Designing a helical minibinder against ApaG

The binder covers a face of beta sheet, and the loops around it, on the protein ApaG from Rhodospirillales. This surface mixes nonpolar side chains with polar ones and with exposed backbone groups. None of the binders described here has been made or tested, so every structure and every effect on binding is a prediction.

Target sequence: MCDPNPAWRHCDQGRGPSFYRHVCQHHTIDDPLMSDDNTYVCVTRHIRVTVQPIYLADQSRPDGHHFVWAYRVCIANEGSSTVQLLQRTWHITNALGHTQHIHGDGVVGEQPVLEPGEEFNYTSGTPLDTPSGFMHGTYHMIETSSGEAFDITIPAFSLDSPHQNTKLH

Starting binder, 68 residues: QKYVYKLQPAKNEEELKAQFEAKHDDAWSLFREAGENGGDQEAQDELMQAMQNLPDQYFVGLARLRAQ

A model of the two together, with the target as the first chain:
């Protein structure tokens, strides 16, 4: 079970780093909605981005063409430099090929600084007006000591629902 | 930013959820309206961003309530 806390981040100030890395990396999937089978990963400059989308049936209204997903994101710094996430870019495409573009500061109101071995977990969401679609994007980062800007890839992932195989007329 | 939605502190999870749903529904209605008649891409992008920001606030609020 992944923690739904969007601001969760561990900084090991008096405990061995293996304890916190183990807890973060080995969450058991006892919740059917949080299956490892629907996990997308991309590594850029030793920073791992993992995404798990989840359809929210309780928040969705299919007869009103309103479909809602959550997605859990883990951004893990597996490199040797301290980095900071400054901005996000998303491209969100529905089943009709209509794409929305999001450009904003931070994630969940934060611009996390990640030392080597640290990670940041958050959950966010998006609606679509179709029962399926996909998302992809970029996090805009800096390396803190040099000020070098660089981008990391958010892996493309599908937004699937139980309604996606139903023809709408 | 033309579309700004903010959840207020809530006393319990039911109140937080009701705020979230009402504001998300409002933003959704505006998103659908902005898509009519060939669409207003800038408005739709801003409304999509607003609807992305609401779940962020909801989960932060939920975590705070559960920590009480």
């Amino acid at each position: 079970m992944c923690d739904p806390n969007p601001a969760w981040r561990h900084c090991d100030q008096g405990r061995g780093p293996s304890f916190y890395r183990h807890v973060c990396q080995h969450h058991t999937i006892d919740d059917p909605l949080m299956s490892d089978d629907n996990t997308y990963v991309c590594v850029t400059r030793h920073i791992r981005v993992t995404v798990q989308p989840i359809y929210l049936a309780d928040q969705s209204r299919p007869d009103g063409h309103h479909f809602v997903w959550a997605y859990r994101v883990c951004i893990a710094n597996e490199g040797s430099s301290t980095v900071q996430l400054l901005q996000r870019t998303w491209h969100i495409t529905n089943a009709l090929g209509h794409t929305q573009h999001i450009h904003g500061d931070g994630v969940v109101g934060e611009q996390p600084v990640l030392e080597p071995g640290e990670e940041f977990n958050y959950t966010s969401g998006t609606p679509l007006d179709t029962p399926s679609g996909f998302m992809h994007g970029t996090y805009h980062m800096i390396e803190t000591s040099s000020g070098e800007a660089f981008d990391i890839t958010i892996p493309a992932f599908s937004l699937d629902s139980p309604h996606q195989n139903t023809k709408l007329h | 930013q033309k579309y700004v939605y903010k959840l207020q502190p809530a006393k319990n999870e039911e109140e937080l959820k009701a705020q979230f749903e009402a504001k998300h529904d409002d933003a959704w209605s505006l998103f659908r309206e902005a898509g009519e008649n060939g669409g207003d891409q800038e408005a739709q992008d801003e409304l999509m961003q607003a609807m992305q920001n609401l779940p962020d606030q909801y989960f932060v609020g939920l975590a705070r309530l559960r920590a009480q």

The binder meets the target with two helices. From the first, Trp28 rests against the target's His66, Pro127, Leu128 and Asp129. The second lies across the sheet, where its Gln52 hydrogen bonds to the target's Tyr71 and Arg88. Every edit is made in the binder, and each design is built on and compared with the template, meaning the best design so far.

D56L/F59I on the target: probable impairment, and a large one. In the template, binder Asp56 lies against target Val108 and hydrogen bonds to Ser124, while binder Phe59 leans on target Thr123. The variant has no reliable bound arrangement. Losing a polar group, an aromatic ring or both may be responsible, but this design cannot separate the edits.

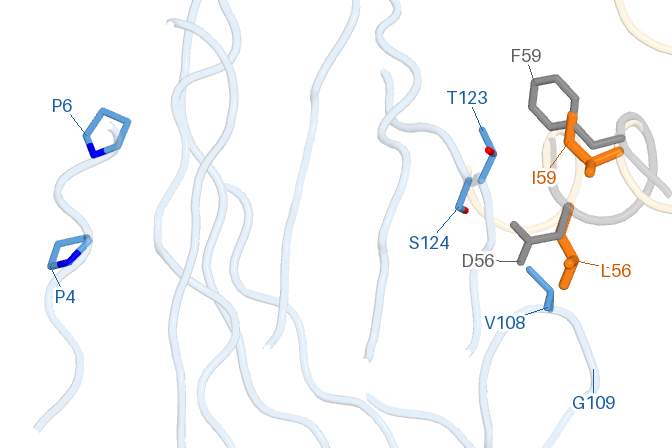
D56L/F59I, with old side chains in gray, new ones in orange, and target residues including Val108, Thr123 and Ser124 in blue. Throughout, dashed lines are the polar contacts of just the one model drawn; the text follows the consensus of the predictions, so the two can differ.

For the binder in complex with the target, F31W/Q49S is predicted to enhance affinity. Binder Trp31 keeps the phenylalanine's packing against target Gln100, adds a hydrogen bond to it and reaches Asp129. An indole suits such a polar rim because it offers both a broad face and an NH donor. Binder Ser49 stays against target Ile102 and trades the glutamine's bond to the His103 backbone for one to Arg88. Elsewhere, binder Glu21 and His24 gain hydrogen bonds to target Gln59 and His66, while some along the second helix disappear. Neither edit can be credited alone, and both enter the template.

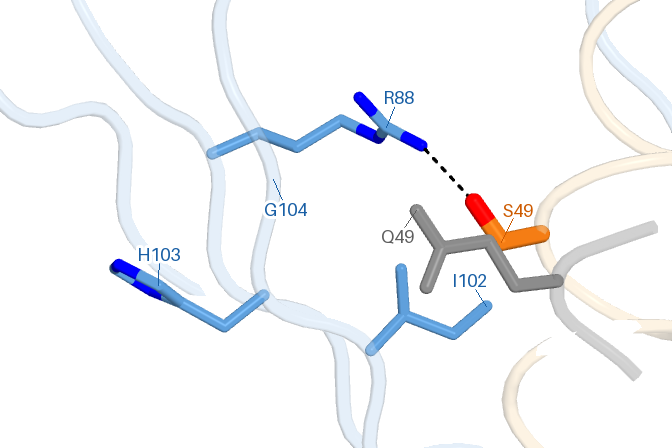
Q49S beside target Arg88, Ile102, His103 and Gly104.

Introducing V60A into the binder greatly decreases its predicted affinity. Neither valine nor alanine makes lasting contact with the target here, so the contacts do not explain the loss. Valine may help support the binder's own fold, and it stays.

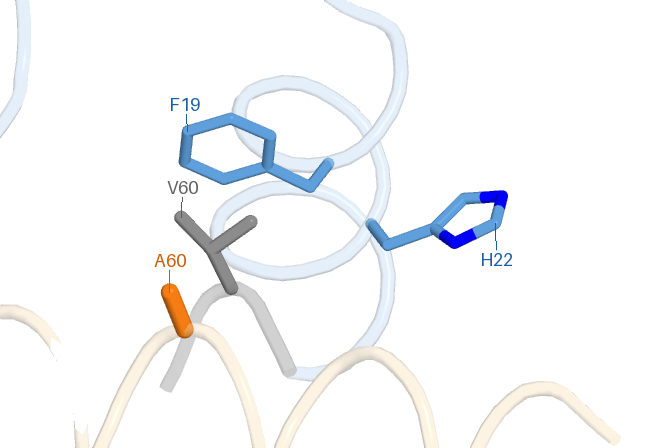
V60A with target Phe19 and His22.

Here D25P/A67G sharply lowers predicted binding. Binder Asp25 only grazes target His66, binder Ala67 has no regular partner on the target, and the variant cannot be placed with confidence. Proline lacks the backbone NH that a helix needs, and glycine makes a chain more flexible, so damage to either helix is a plausible cause.

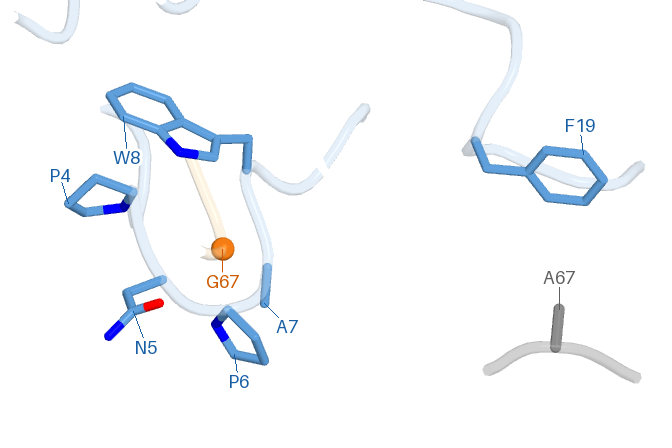
A67G, laid onto the template's pose, with target Pro4 through Trp8 and Phe19.

Swapped into the template, P55M boosts predicted binding. The binder's proline sits against target Thr123 and Ser124, whereas methionine lies on Val68 and Gly125. Nearby, binder Asp56 recovers its hydrogen bond to target Ser124, and binder Phe59 gains packing against target Ala70 and Ser124. Some contacts go, including the bond from binder Ser49 to target Arg88. The benefit may come from relieving the second helix of a proline more than from methionine itself. The template now carries F31W/Q49S/P55M.

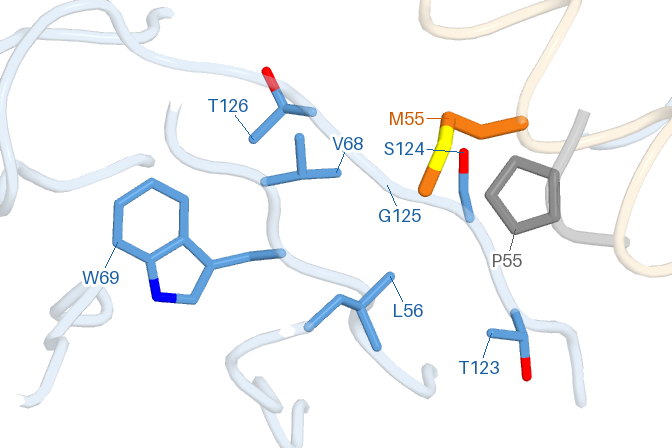
P55M among target residues including Val68, Thr123, Ser124 and Gly125.

When F20Y/D56N is modeled, the stability of the complex is essentially unaffected. Binder Tyr20 keeps the ring's contact with target Gln59 and adds a hydrogen bond to it. Binder Asn56 stays on target Val108 but bonds to the Thr123 backbone instead of Ser124. Meanwhile, the salt bridge from binder Lys17 to target Asp58 is among the contacts lost. Gains and losses appear to cancel, and the template stands.

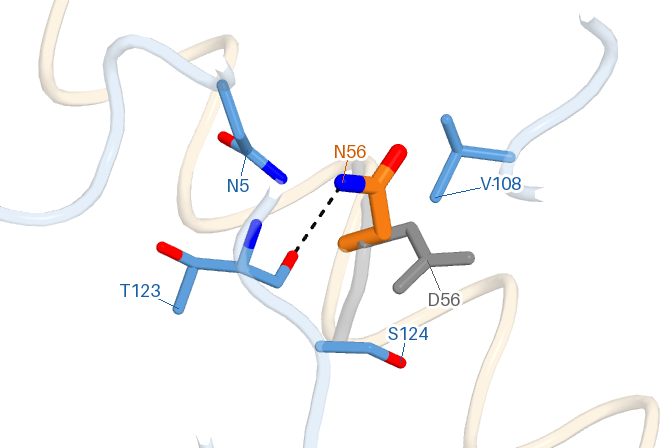
D56N with target Val108, Thr123 and Ser124.

D45H/D56T on the target: probably a wash. Like the aspartate it replaces, binder His45 lies against target Gln100 and His101 and bonds to the His101 backbone. Binder Thr56 likewise preserves the packing against target Val108 and the bond to Ser124. Neither position seems to need a negative charge, and neither edit is kept.

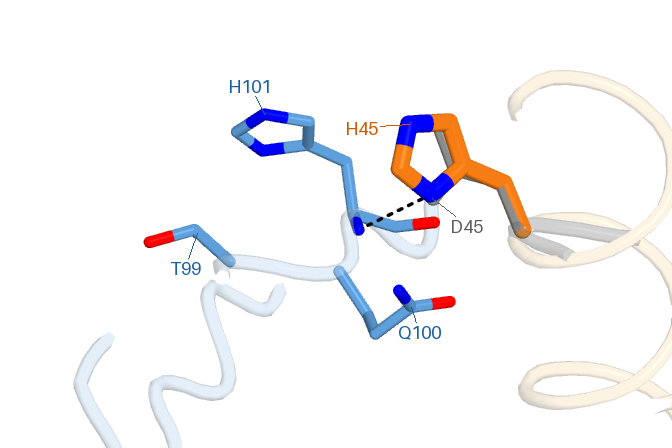
D45H beside target Thr99, Gln100 and His101.

In complex with the target, the R32L/D45E variant is predicted to be affinity-neutral. Leucine gives up the hydrogen bond from binder Arg32 to the backbone of target Gly64 and finds no lasting substitute. Binder Glu45, though longer than aspartate, makes the same contacts with target Gln100 and His101. The arginine's bond to the loop therefore looks dispensable.

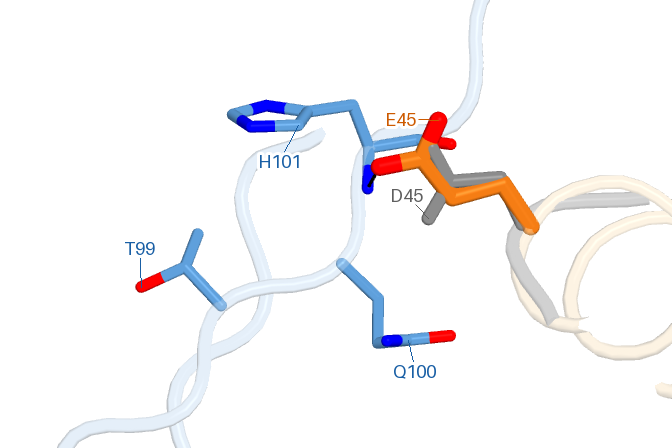
D45E beside target Thr99, Gln100 and His101.

Introducing D45N into the binder leaves its predicted affinity about the same. Asparagine holds on to target His101, including the backbone hydrogen bond, but no longer rests on Gln100. As a lone edit, it gives more direct evidence that the charge at binder position 45 contributes little.

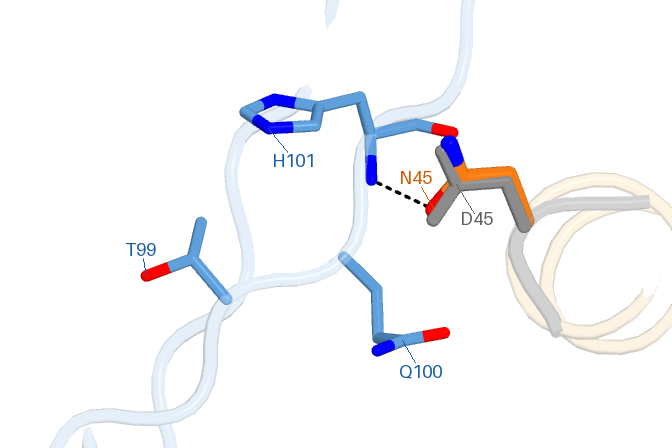
D45N beside target Thr99, Gln100 and His101.

Here F20H/D56N keeps predicted binding steady. Binder His20 only brushes target Gln59, where phenylalanine packs against it, and binder Asn56 again moves its hydrogen bond from target Ser124 to the Thr123 backbone. Binder Gln52 loses its bonds to target Tyr71 and Arg88, while the binder forms others to target Gln100 and Arg88. This polar network can apparently rearrange at little cost.

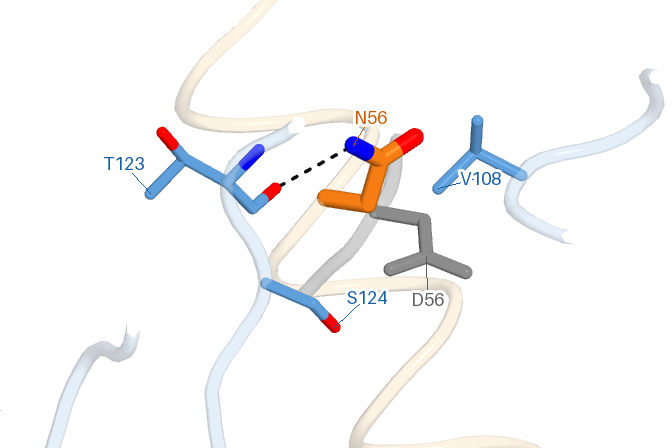
D56N with target Val108, Thr123 and Ser124.

Swapped into the template, Q52R/F59W is predicted to impair binding severely. In the template, binder Gln52 touches target Tyr71, Arg88 and Ile102, and binder Phe59 fits against target Ala70, Thr123 and Ser124. No trustworthy complex emerges for the variant. Arginine could bring a repelling charge near target Arg88, and tryptophan could be too bulky for its site, but either explanation is an inference.

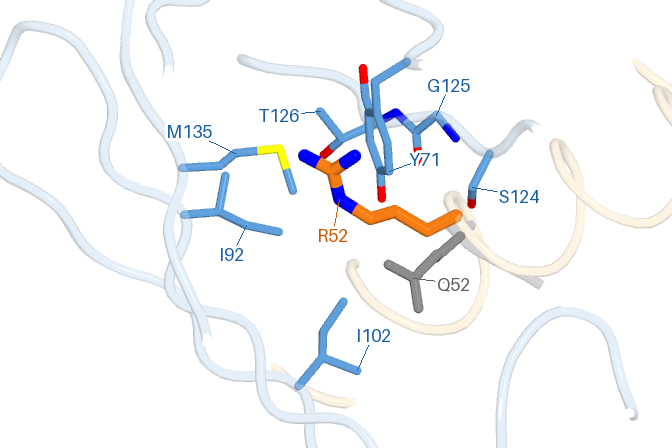
Q52R, laid onto the template's pose, with target residues including Tyr71, Ile92, Ile102 and Thr126.

When Q52M is modeled, the complex is about as stable as before. The glutamine's hydrogen bonds to target Tyr71 and Arg88 vanish, and methionine nestles among target Trp90, Ile92, Ile102 and Thr126. This site offers both polar and greasy partners, and nonpolar packing seems to repay the lost bonds. The template keeps glutamine.

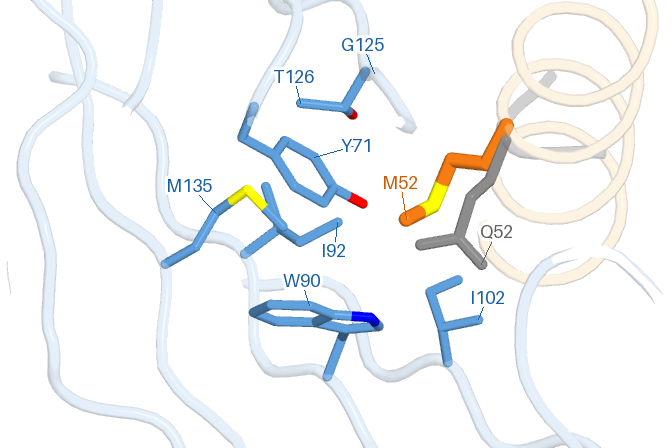
Q52M among target residues including Tyr71, Trp90, Ile92 and Ile102.

K17W/M55Q on the target: probably no net change. Binder position 17 exchanges its salt bridge with target Asp58 for packing against Gln59. Binder Gln55 leaves target Val68, stays on Gly125 and hydrogen bonds to Gln59. Unless the edits offset each other, neither the salt bridge nor the methionine is essential.

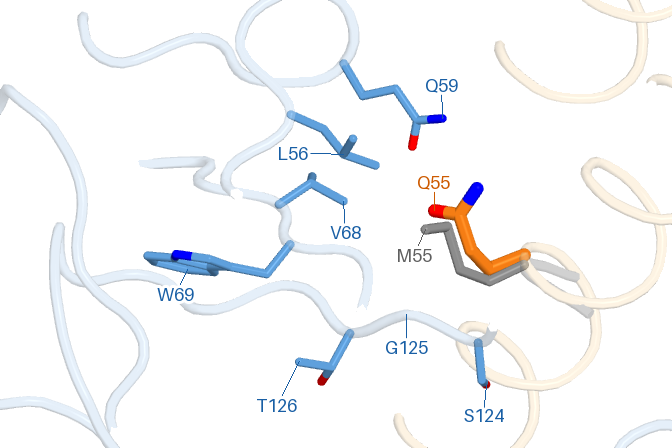
M55Q with target residues including Gln59, Val68 and Gly125.

For the binder in complex with the target, Q52Y is predicted to reduce affinity. Tyrosine gives up the bonds to target Tyr71 and Arg88, lies against Ile92, Ile102 and Thr126, and bonds to Thr126. Farther away, binder Trp31, Gln41 and Asp45 lose their hydrogen bonds to the target strand running from Thr99 to His101. Since flexible methionine is tolerated here, the rigid ring may be nudging the binder off that strand.

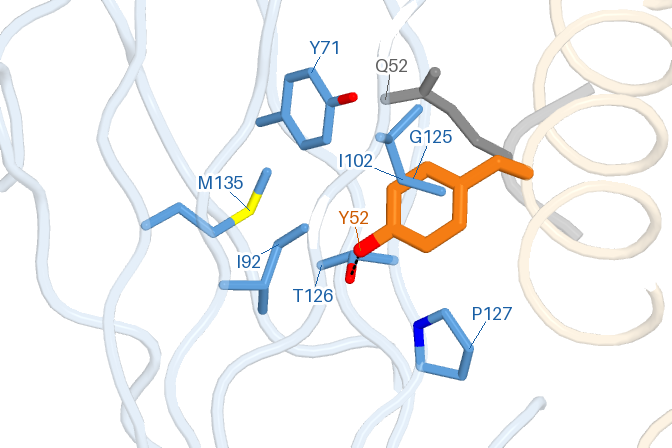
Q52Y with target residues including Tyr71, Ile92, Ile102 and Thr126.

Introducing W28Q/R66T into the binder decreases its predicted affinity. Binder Gln28 touches and bonds to target His66 but loses the tryptophan's reach over Pro127, Leu128 and Asp129. The first helix also loses contacts with target Asp58 and Gln59. Binder Arg66 has no stable target contact, and its threonine replacement merely skims target Arg15 and Gly16. The missing ring is the likelier cause, though it is not isolated here.

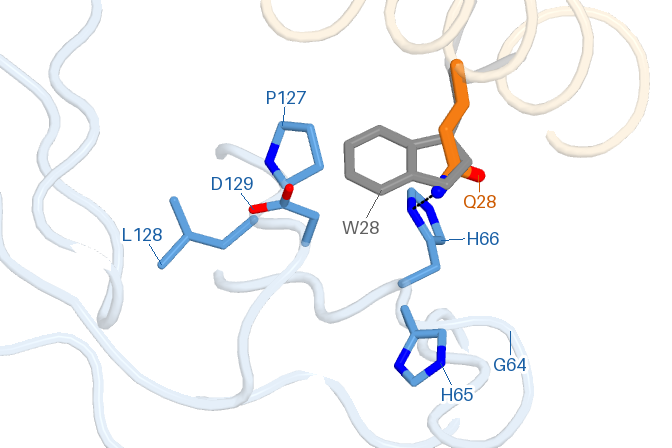
W28Q with target residues including His66, Pro127, Leu128 and Asp129.

Here R32Y/M55S holds predicted binding level. Binder Tyr32 loses the arginine's bond to target Gly64 and makes only glancing contact with His65 and Asp129. Binder Ser55 lies on target Ser124 and Gly125 without reaching Val68. That so small a residue serves supports the idea that removing proline is what matters at position 55.

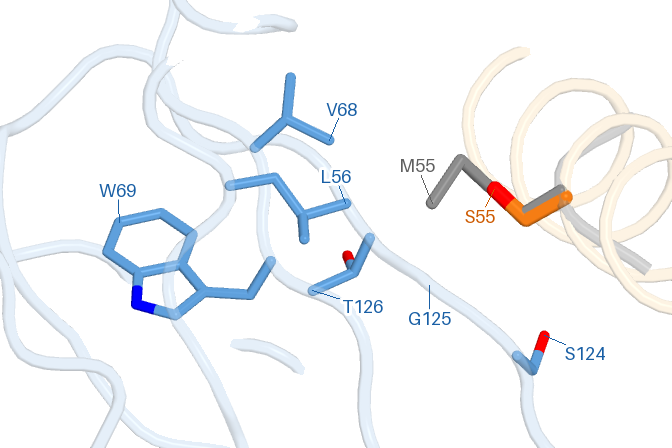
M55S with target residues including Val68, Ser124 and Gly125.

Swapped into the template, W28Y does not appreciably alter predicted binding. Like tryptophan, tyrosine covers target His66, Pro127 and Asp129. It no longer packs against target Leu128 but hydrogen bonds to the backbone there and at His65. A different aromatic ring thus seems able to do the job, and the template is retained.

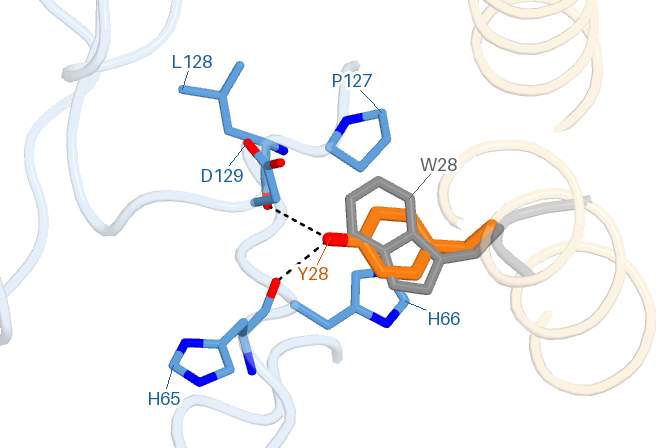
W28Y with target His65, His66, Pro127, Leu128 and Asp129.

The best design overall carries F31W/Q49S/P55M and is predicted to bind far better than the starting binder.

Final sequence: QKYVYKLQPAKNEEELKAQFEAKHDDAWSLWREAGENGGDQEAQDELMSAMQNLMDQYFVGLARLRAQ

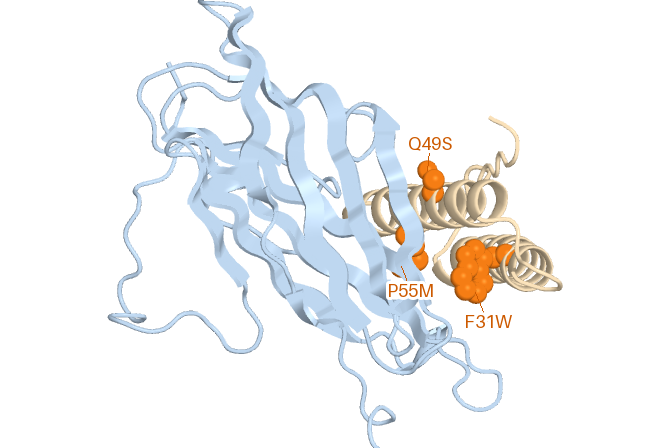
The final complex, with the target in pale blue, the binder in pale orange and the side chains changed by F31W/Q49S/P55M as orange spheres.

On the binder's first helix, the predictions favor an aromatic ring at position 28, tryptophan or tyrosine, over target His66 and Pro127. They also favor Trp31 beside target Gln100, introduced together with Ser49 on the binder's second helix. Along that helix, position 52 does best with a flexible, uncharged glutamine or methionine near target Ile102. Binder position 55 takes methionine over target Gly125, with glutamine and serine comparable in paired edits. Binder positions 45 and 56 accept several polar side chains that hydrogen bond to the target's strands, and binder Phe59 is best left against target Thr123. The charges at binder positions 17, 32, 45 and 56 appear optional.

The predictions argue against proline within the helices, tyrosine at position 52, and trimming the binder's Val60 to alanine, even though it has no lasting target contact. They also disfavor the pairs D56L/F59I, D25P/A67G, Q52R/F59W and W28Q/R66T. In these models, ApaG favors intact helices that lay aromatic rings at the rim of the site and adaptable side chains across the sheet.